Reading the interface of a minibinder against a GFA family protein

The starting design is a helical minibinder of 81 residues, modelled against a GFA family protein from a Gammaproteobacteria bacterium. All structures and binding outcomes here come from computation, with nothing measured.

Target: MNKLTGSCLCGAVTYKTTGLVLGFNVCHCDMCQKATGGPFGPFVRIKKTDFQFLTGEDVIQTYSSSPGVTRSFCKTCGSTLQWLRDDSDGLGFTAGTLDTPLDMKPTAQIFCGESQAWHQLRDDVEQFDLYPGAK

Starting design: GKEEDIREVMRLIRELIEKAKDDPDLQAQLKVVLELAELGLKGHDWEFQEGIWVVERLAAAYPDNPKLKELAQFMRRVARQ

Computed backbone of the complex, before any changes:
């Protein structure tokens, strides 16, 4: 298990992780594209209890993008930090805000049906039109 | 059915945890997998899938323990039900 650290673009928000990485899902849904401005949201999944903000909690802004879903970002510089569900023990944080290496490729590409034509999906990472277990 | 198969997954994980008593890093990760499988028994399919991903990484890290690869394969069959 690797300890990871990260920060927002302006450096005001810093964080650490101490637990097992559960997954690394790149999400191509419309909301993740709008939240990041890119082709996907690159979310590393861990237990909520294994993630800790170290500085900058006063500049973290939250947005409820759907019932029970909270996205967090730095209100000074705009860096997307987290995606979480209120009723889950886990959260996702953005791989792009890491300051330490993440020595793994994504475990899944999700919402691939909403992927933009200008973005090529990886052939070596499992693709889901929605998400695992979707009906 | 699927619930019975998830209970068998959990039994296999507990057996692997016991056999990993001399490897605390492996044991700790398997305990997380057990928690994820238990959530799968409660209908949380996403967390069950996270358990699969962890076991697949463990199988790659411990190639001399073929039970890890077998477990990951079994869990994937259960997830497809």
């Amino acid at each position: 298990m690797n300890k990871l650290t990260g920060s927002c673009l302006c450096g005001a928000v810093t964080y650490k992780t101490t637990g097992l990485v559960l997954g690394f899902n790149v999400c191509h849904c419309d909301m993740c594209q709008k939240a990041t401005g890119g082709p996907f949201g690159p979310f590393v999944r861990i237990k909520k209890t294994d993630f800790q903000f170290l500085t900058g909690e006063d500049v973290i802004q939250t947005y409820s993008s759907s019932p029970g879903v909270t996205r967090s970002f730095c209100k000074t510089c705009g860096s997307t930090l987290q995606w979480l569900r209120d009723d889950s023990d886990g959260l996702g944080f953005t791989a792009g805000t890491l300051d330490t290496p993440l020595d793994m490729k994504p475990t899944a590409q999700i919402f691939c049906g909403e992927s933009q034509a200008w973005h090529q999906l990886r052939d070596d990472v499992e693709q889901f039109d929605l998400y695992p277990g979707a009906k | 059915g699927k619930e019975e198969d998830i209970r068998e997954v959990m039994r296999l994980i507990r057996e692997l945890i016991e056999k990993a008593k001399d490897d605390p890093d492996l044991q700790a990760q398997l305990k997380v997998v057990l928690e994820l499988a238990e959530l799968g028994l409660k209908g949380h399919d996403w967390e069950f899938q996270e358990g699969i991903w962890v076991v697949e990484r463990l199988a790659a890290a411990y190639p001399d323990n073929p039970k890890l690869k077998e477990l990951a394969q079994f869990m994937r069959r259960v997830a497809r039900q």

The binder's third helix lies across the target's strands and neighboring loops, presenting W46, Q49, E50, W53, V54 and R57. Its second helix reaches target L20 and K47, and its fourth reaches target E126. Each step alters the best design so far, and its substitutions are kept only if it comes out ahead.

Q: What do E47R, R57L and R76Q do together?

A: They are computed to be strongly unfavorable, with no reliable pose. Binder R57 had hydrogen-bonded to the backbone of target V21, and R76 had formed a salt bridge with target E126. Leucine cannot make that hydrogen bond, glutamine lacks the charge, and the new R47 may repel target R45.

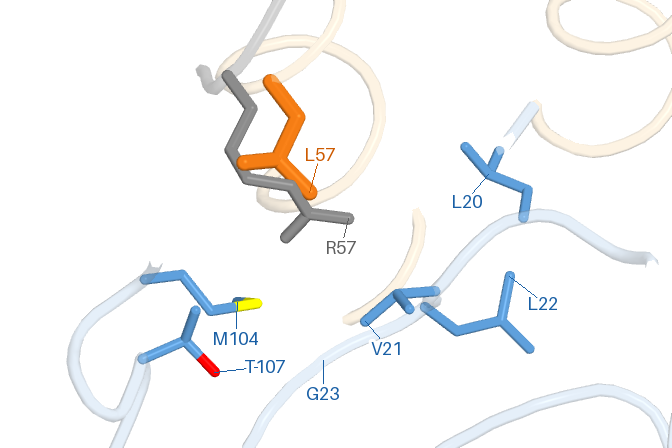
R57L near target V21 and M104, with the old side chain gray, the new one orange and target residues blue. In every panel, a dashed line is a polar contact in that particular model; only those that persist from model to model count as bonds in the text.

Q: How do V32A, D45T and W53F fare?

A: The variant comes out behind in the prediction. In helix 2, the smaller A32 only grazes target L20. In helix 3, F53 keeps target T107, A108 and P132 but loses N25. T45 gains target G133, which seemingly does not make up for the thinner packing.

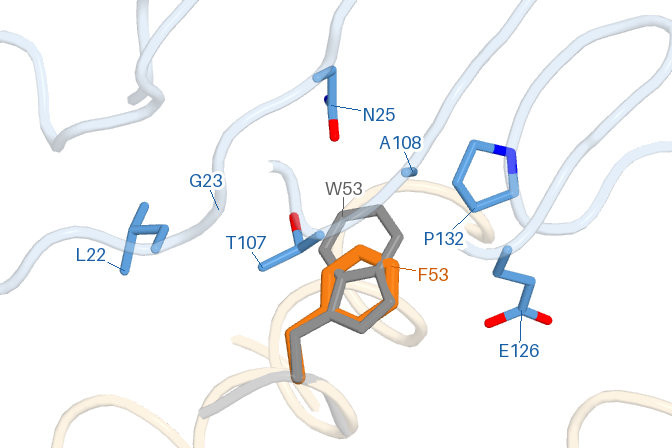
W53F with target N25, T107, A108 and P132.

Q: What about A28R, Q49N and R76K?

A: This step falls far behind in the prediction, and its pose is uncertain. Binder Q49 had rested on target P132 and R76 had paired with target E126, so shorter replacements may fall short. Arginine also adds bulk where A28 brushed target M1.

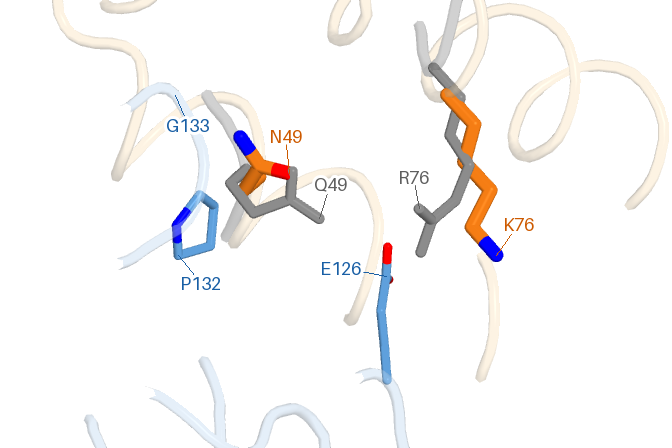
Q49N and R76K with target E126, P132 and G133.

Q: What follows from V32L, E50R and R76N?

A: The set is computed to be very unfavorable and cannot be placed with confidence. Binder E50 had formed a salt bridge with target R45, so arginine there plausibly turns attraction into repulsion. N76 also gives up the charge facing target E126, and L32 adds bulk beside target L20.

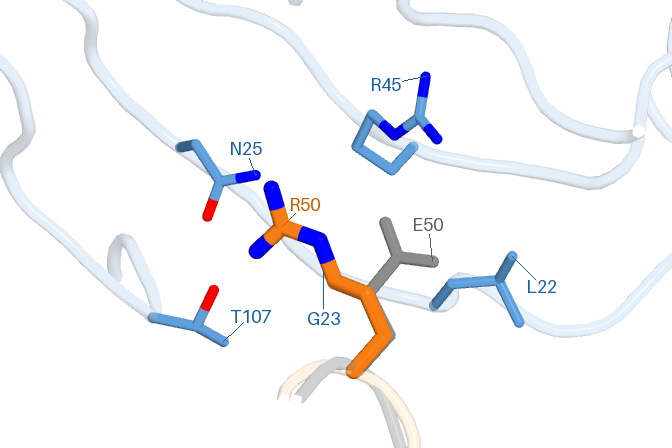
E50R, overlaid on the earlier design's pose, near target L22 and R45.

Q: And Q29E with E50L?

A: In the prediction, the pair comes out behind. Binder E29 touches target L20 as glutamine did. L50 lies against target L22 and R45 but cannot form the salt bridge, suggesting that packing alone does not replace the charge.

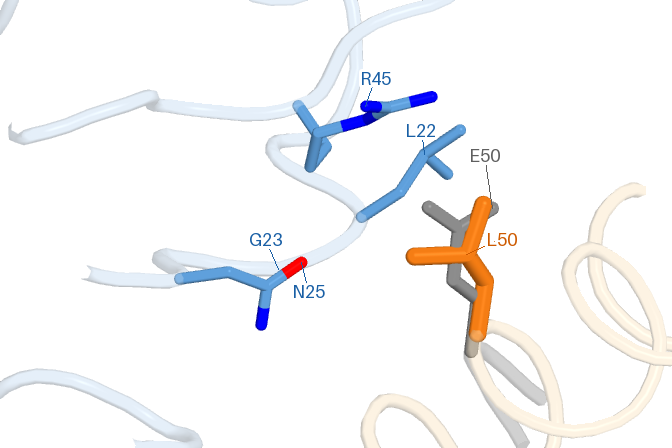
E50L with target L22 and R45.

Q: Where do W53L and R57E leave the design?

A: Far behind in the prediction, without a dependable pose. Leucine offers much less surface than the W53 ring, which spanned target N25, T107, A108 and P132. Glutamate cannot donate the hydrogen bond that R57 gave the target backbone.

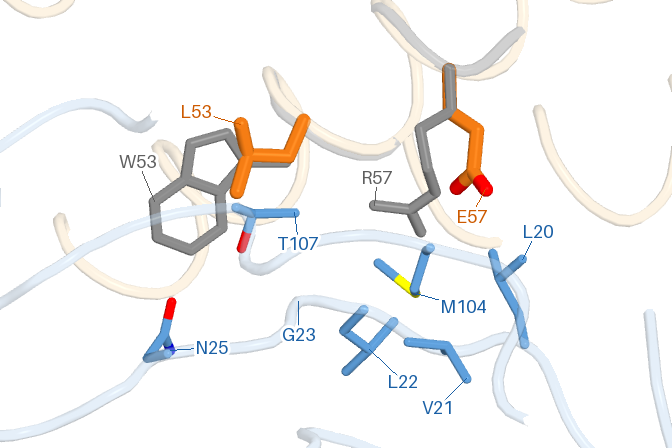
W53L and R57E, overlaid on the earlier design's pose, near target V21, N25 and T107.

Q: What happens with E47W and Q49E?

A: They are computed to be heavily unfavorable, and the pose is unresolved. Binder E47 had only skimmed target R45 and S88, where a large ring may not fit. E49 brings a charge to a position that had rested on nonpolar target P132.

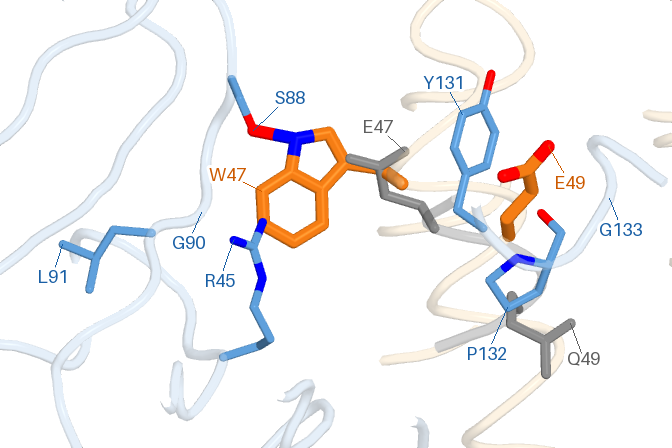
E47W and Q49E near target R45, S88 and P132.

Q: How about L36A, E50N and V54P?

A: The prediction puts them well behind, with no trustworthy pose. Binder V54 had sat on target L20 and L22, and proline there probably distorts helix 3. N50 drops the charge facing target R45, while A36 shortens a side chain that just reached target L22.

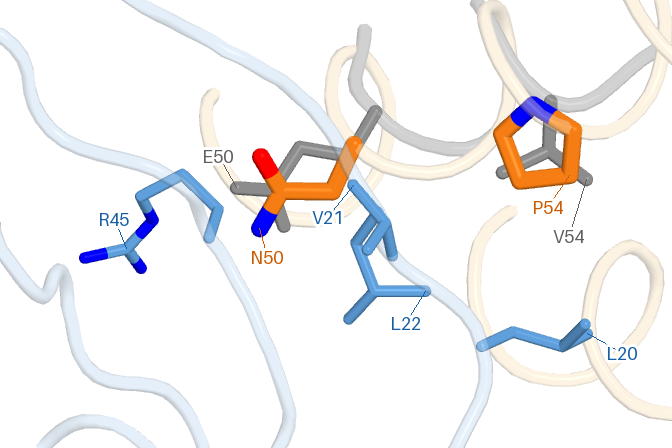
E50N and V54P with target L20, L22 and R45.

Q: What comes of G1S, W46F and E50D?

A: Together they are computed to be unfavorable. Binder F46 keeps target Y131 and gains R85 but loses N25, I110 and P132. D50 retains the salt bridge to target R45, and S1 stays clear of the target. The smaller ring is the likeliest cost, even though binder L39 now reaches target D89 and R57 bonds to the backbone of target L22.

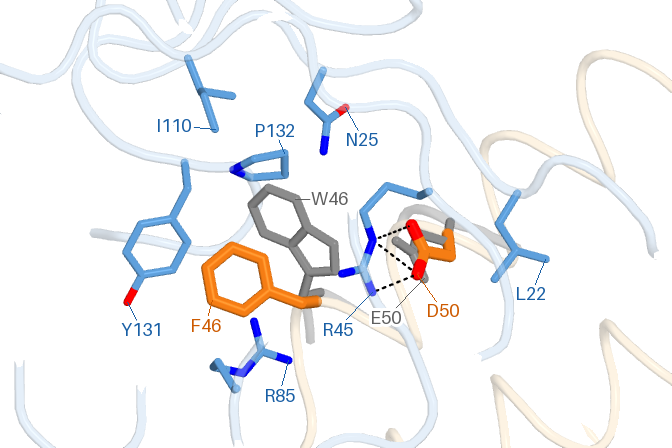
W46F and E50D with target R45, R85, I110 and Y131.

Q: What is the effect of V32T and L39N?

A: This pair comes out ahead in the prediction and is carried forward. Both make helix 2 more polar. Threonine, shaped much like valine, still lies against target L20, and binder position 39 has no lasting target contact before or after. The contacts do not explain the gain.

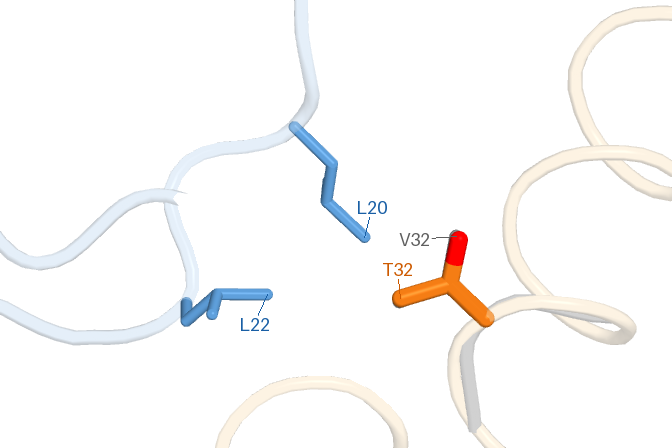
V32T beside target L20 and L22.

Q: How do Q29I and E35Q compare with that design?

A: They come out behind in the prediction. Binder I29 contacts target M1 in place of L20. Neutral Q35 scarcely reaches target K47, where glutamate had formed a salt bridge. Either loss could loosen helix 2.

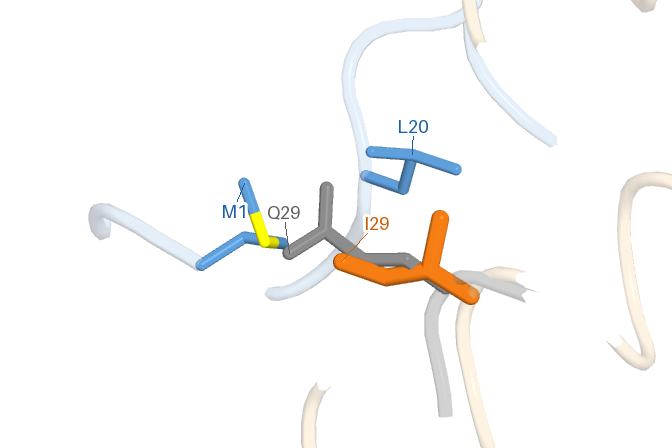
Q29I with target M1 and L20.

Q: What do D45I and Q81W bring?

A: Their effect is computed to be unfavorable. Binder D45 lies against target G133 in the best design so far, whereas I45 only brushes P132 and G133. At the binder's end, W81 hardly reaches target G133, so both hydrophobic groups probably remain largely exposed.

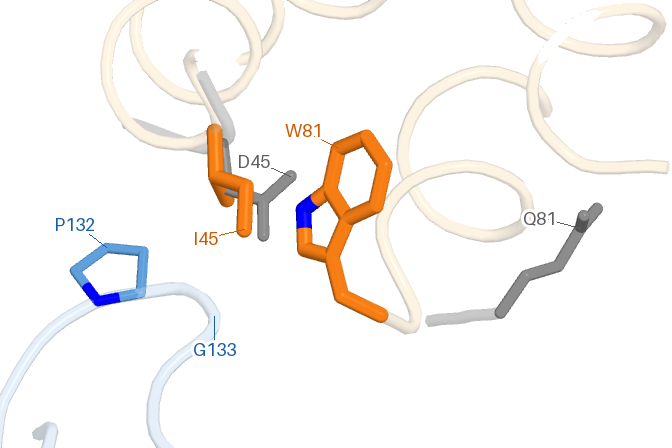
D45I and Q81W near target P132 and G133.

Q: What if E50N is paired with R57N?

A: The design drops far behind in the prediction. Binder N50 stays on target L22 but loses the salt bridge to R45. The short N57 loses the backbone hydrogen bond to target V21 and only skims M104. Polarity alone apparently cannot stand in for charge and reach.

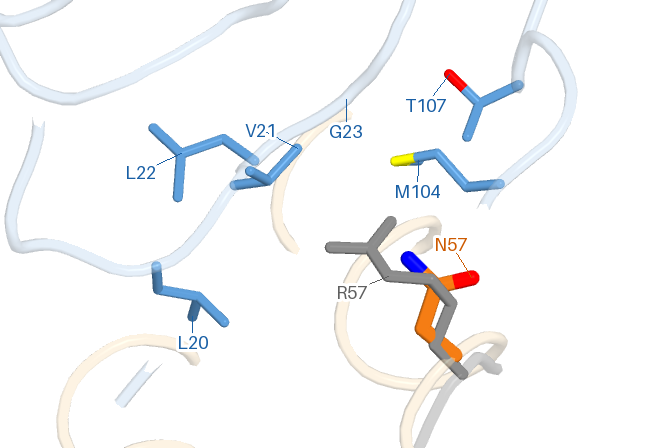
R57N near target V21 and M104.

Q: And E47Y with F74R?

A: The combination is computed to be unfavorable. Binder E47 hydrogen-bonds to target S88 in the best design so far, and tyrosine does too, while W53 gains target G23. Binder position 74 makes no stable target contact either way. The contacts leave the result unexplained, though replacing F74 might disturb the binder's own packing.

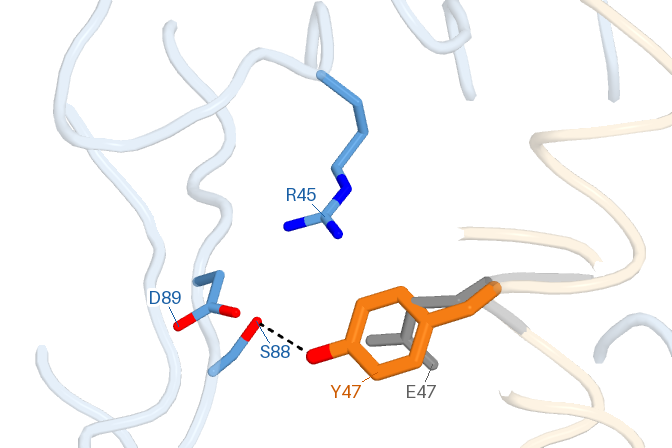
E47Y with target R45, S88 and D89.

Q: What do E47Q and E50Q change?

A: They come out far behind in the prediction. Binder Q47 loses the hydrogen bond to target S88 and only grazes D89. Q50 keeps target L22 but loses the salt bridge to R45. Because the shapes hardly change, the missing negative charges are the probable cause.

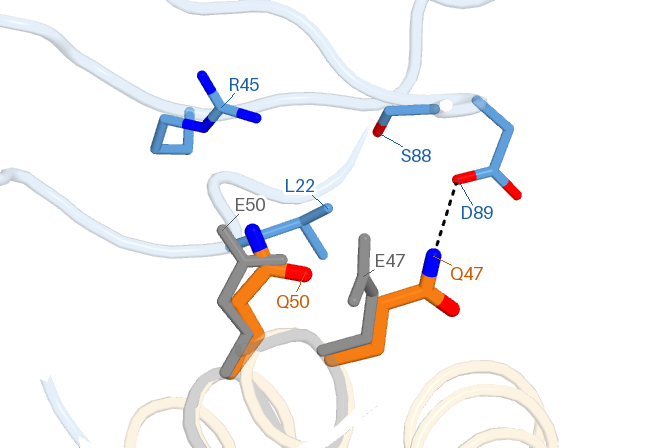
E50Q and E47Q with target L22, R45 and S88.

Q: How does the design respond to E47V and R57K?

A: The outcome is computed to be sharply unfavorable, with the pose in doubt. Valine cannot hydrogen-bond to target S88 as E47 did. Lysine keeps the charge of R57 but lacks its flat guanidinium group, which may matter for meeting the backbone of target V21.

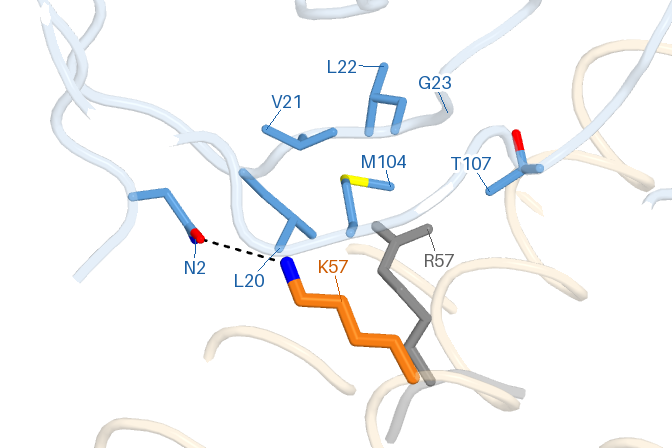
R57K near target V21, L22 and M104.

Q: What about L36V, Q49W and E50D?

A: They are computed to be strongly favorable, and all are carried forward. Binder V36 settles on target L22, which leucine had only brushed. W49 keeps target P132 and adds F128, a natural partner for an aromatic ring. D50 keeps target L22 and the salt bridge to R45, and now also packs against that arginine.

Nearby, binder W46 trades packing on target N25 for a hydrogen bond to it, and gains target R45 and W83. The face of helix 3 seems to fit more closely, but no single substitution can take the credit, and E50D also appeared in a step that fell behind.

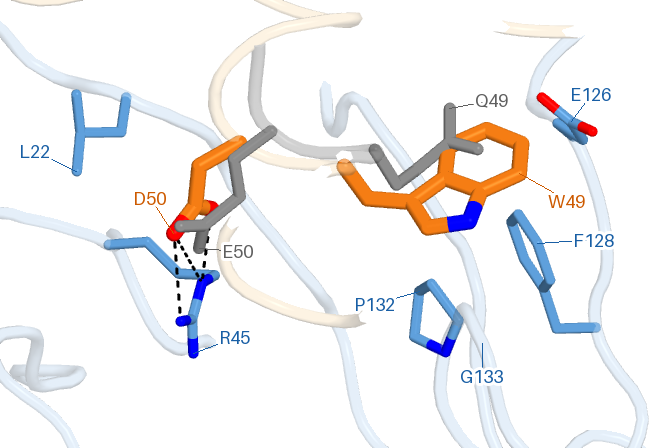
E50D and Q49W with target R45, F128 and P132.

Q: What do E47Q and R57I do to this design?

A: The prediction places them far behind. Binder E47 by now forms salt bridges with target R45 and R85 and a hydrogen bond to S88, none of which glutamine keeps. I57 loses the hydrogen bonds to the backbone of target V21 and L22. Binder W46 also loses its bond to target N25, and D45 and D50 lose packing, suggesting that the disturbance spreads along helix 3.

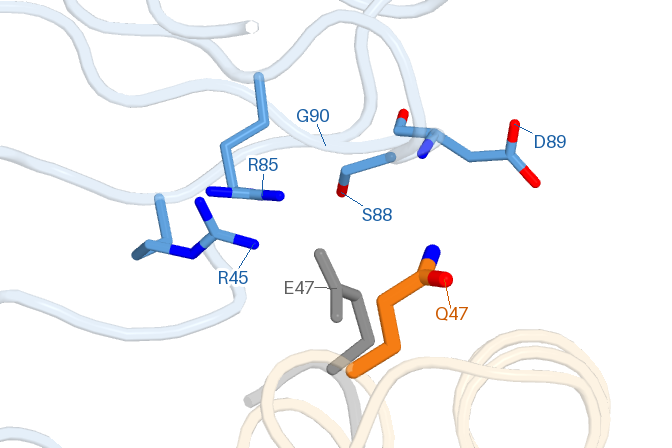
E47Q with target R45, R85 and S88.

Q: What happens with V36L and V54L?

A: They are computed to be markedly unfavorable. Binder L36 still rests on target L22, but L54 only grazes target L20 and L22, where valine had packed. The larger side chain makes less contact, perhaps because this patch suits a compact shape.

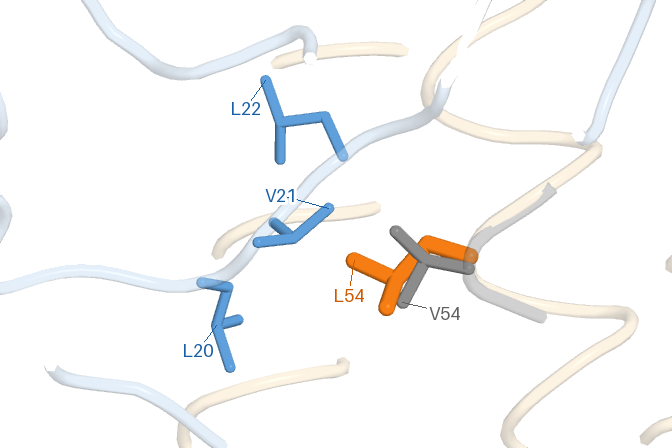
V54L beside target L20, V21 and L22.

The best design overall carries V32T, L36V, L39N, Q49W and E50D. It comes out far ahead of the start in the prediction, with a confidently modelled interface.

Final design: GKEEDIREVMRLIRELIEKAKDDPDLQAQLKTVLEVAENGLKGHDWEFWDGIWVVERLAAAYPDNPKLKELAQFMRRVARQ

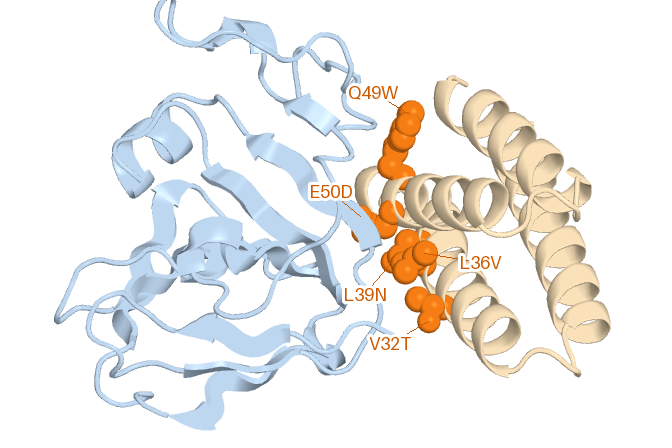
The final complex, target pale blue and binder pale orange, with side chains that differ from the start as orange spheres.

Q: What does this target want from a binder?

A: Since substitutions came in groups, each position's role is inferred. The predictions favor an interface carried by helix 3, with tryptophans at binder positions 46, 49 and 53 around target P132, reaching toward Y131, F128 and A108 respectively. They favor acidic E47 and D50 facing target R45, with E47 also meeting R85, and arginine at 57 bonding to the backbone of target V21 and L22.

Compact binder residues T32, V36 and V54 suit target L20 and L22, while E35 and R76 pair with target K47 and E126. The predictions argue against neutralizing or reversing these charges, shrinking the tryptophans, replacing R57, or putting leucine or proline at binder position 54.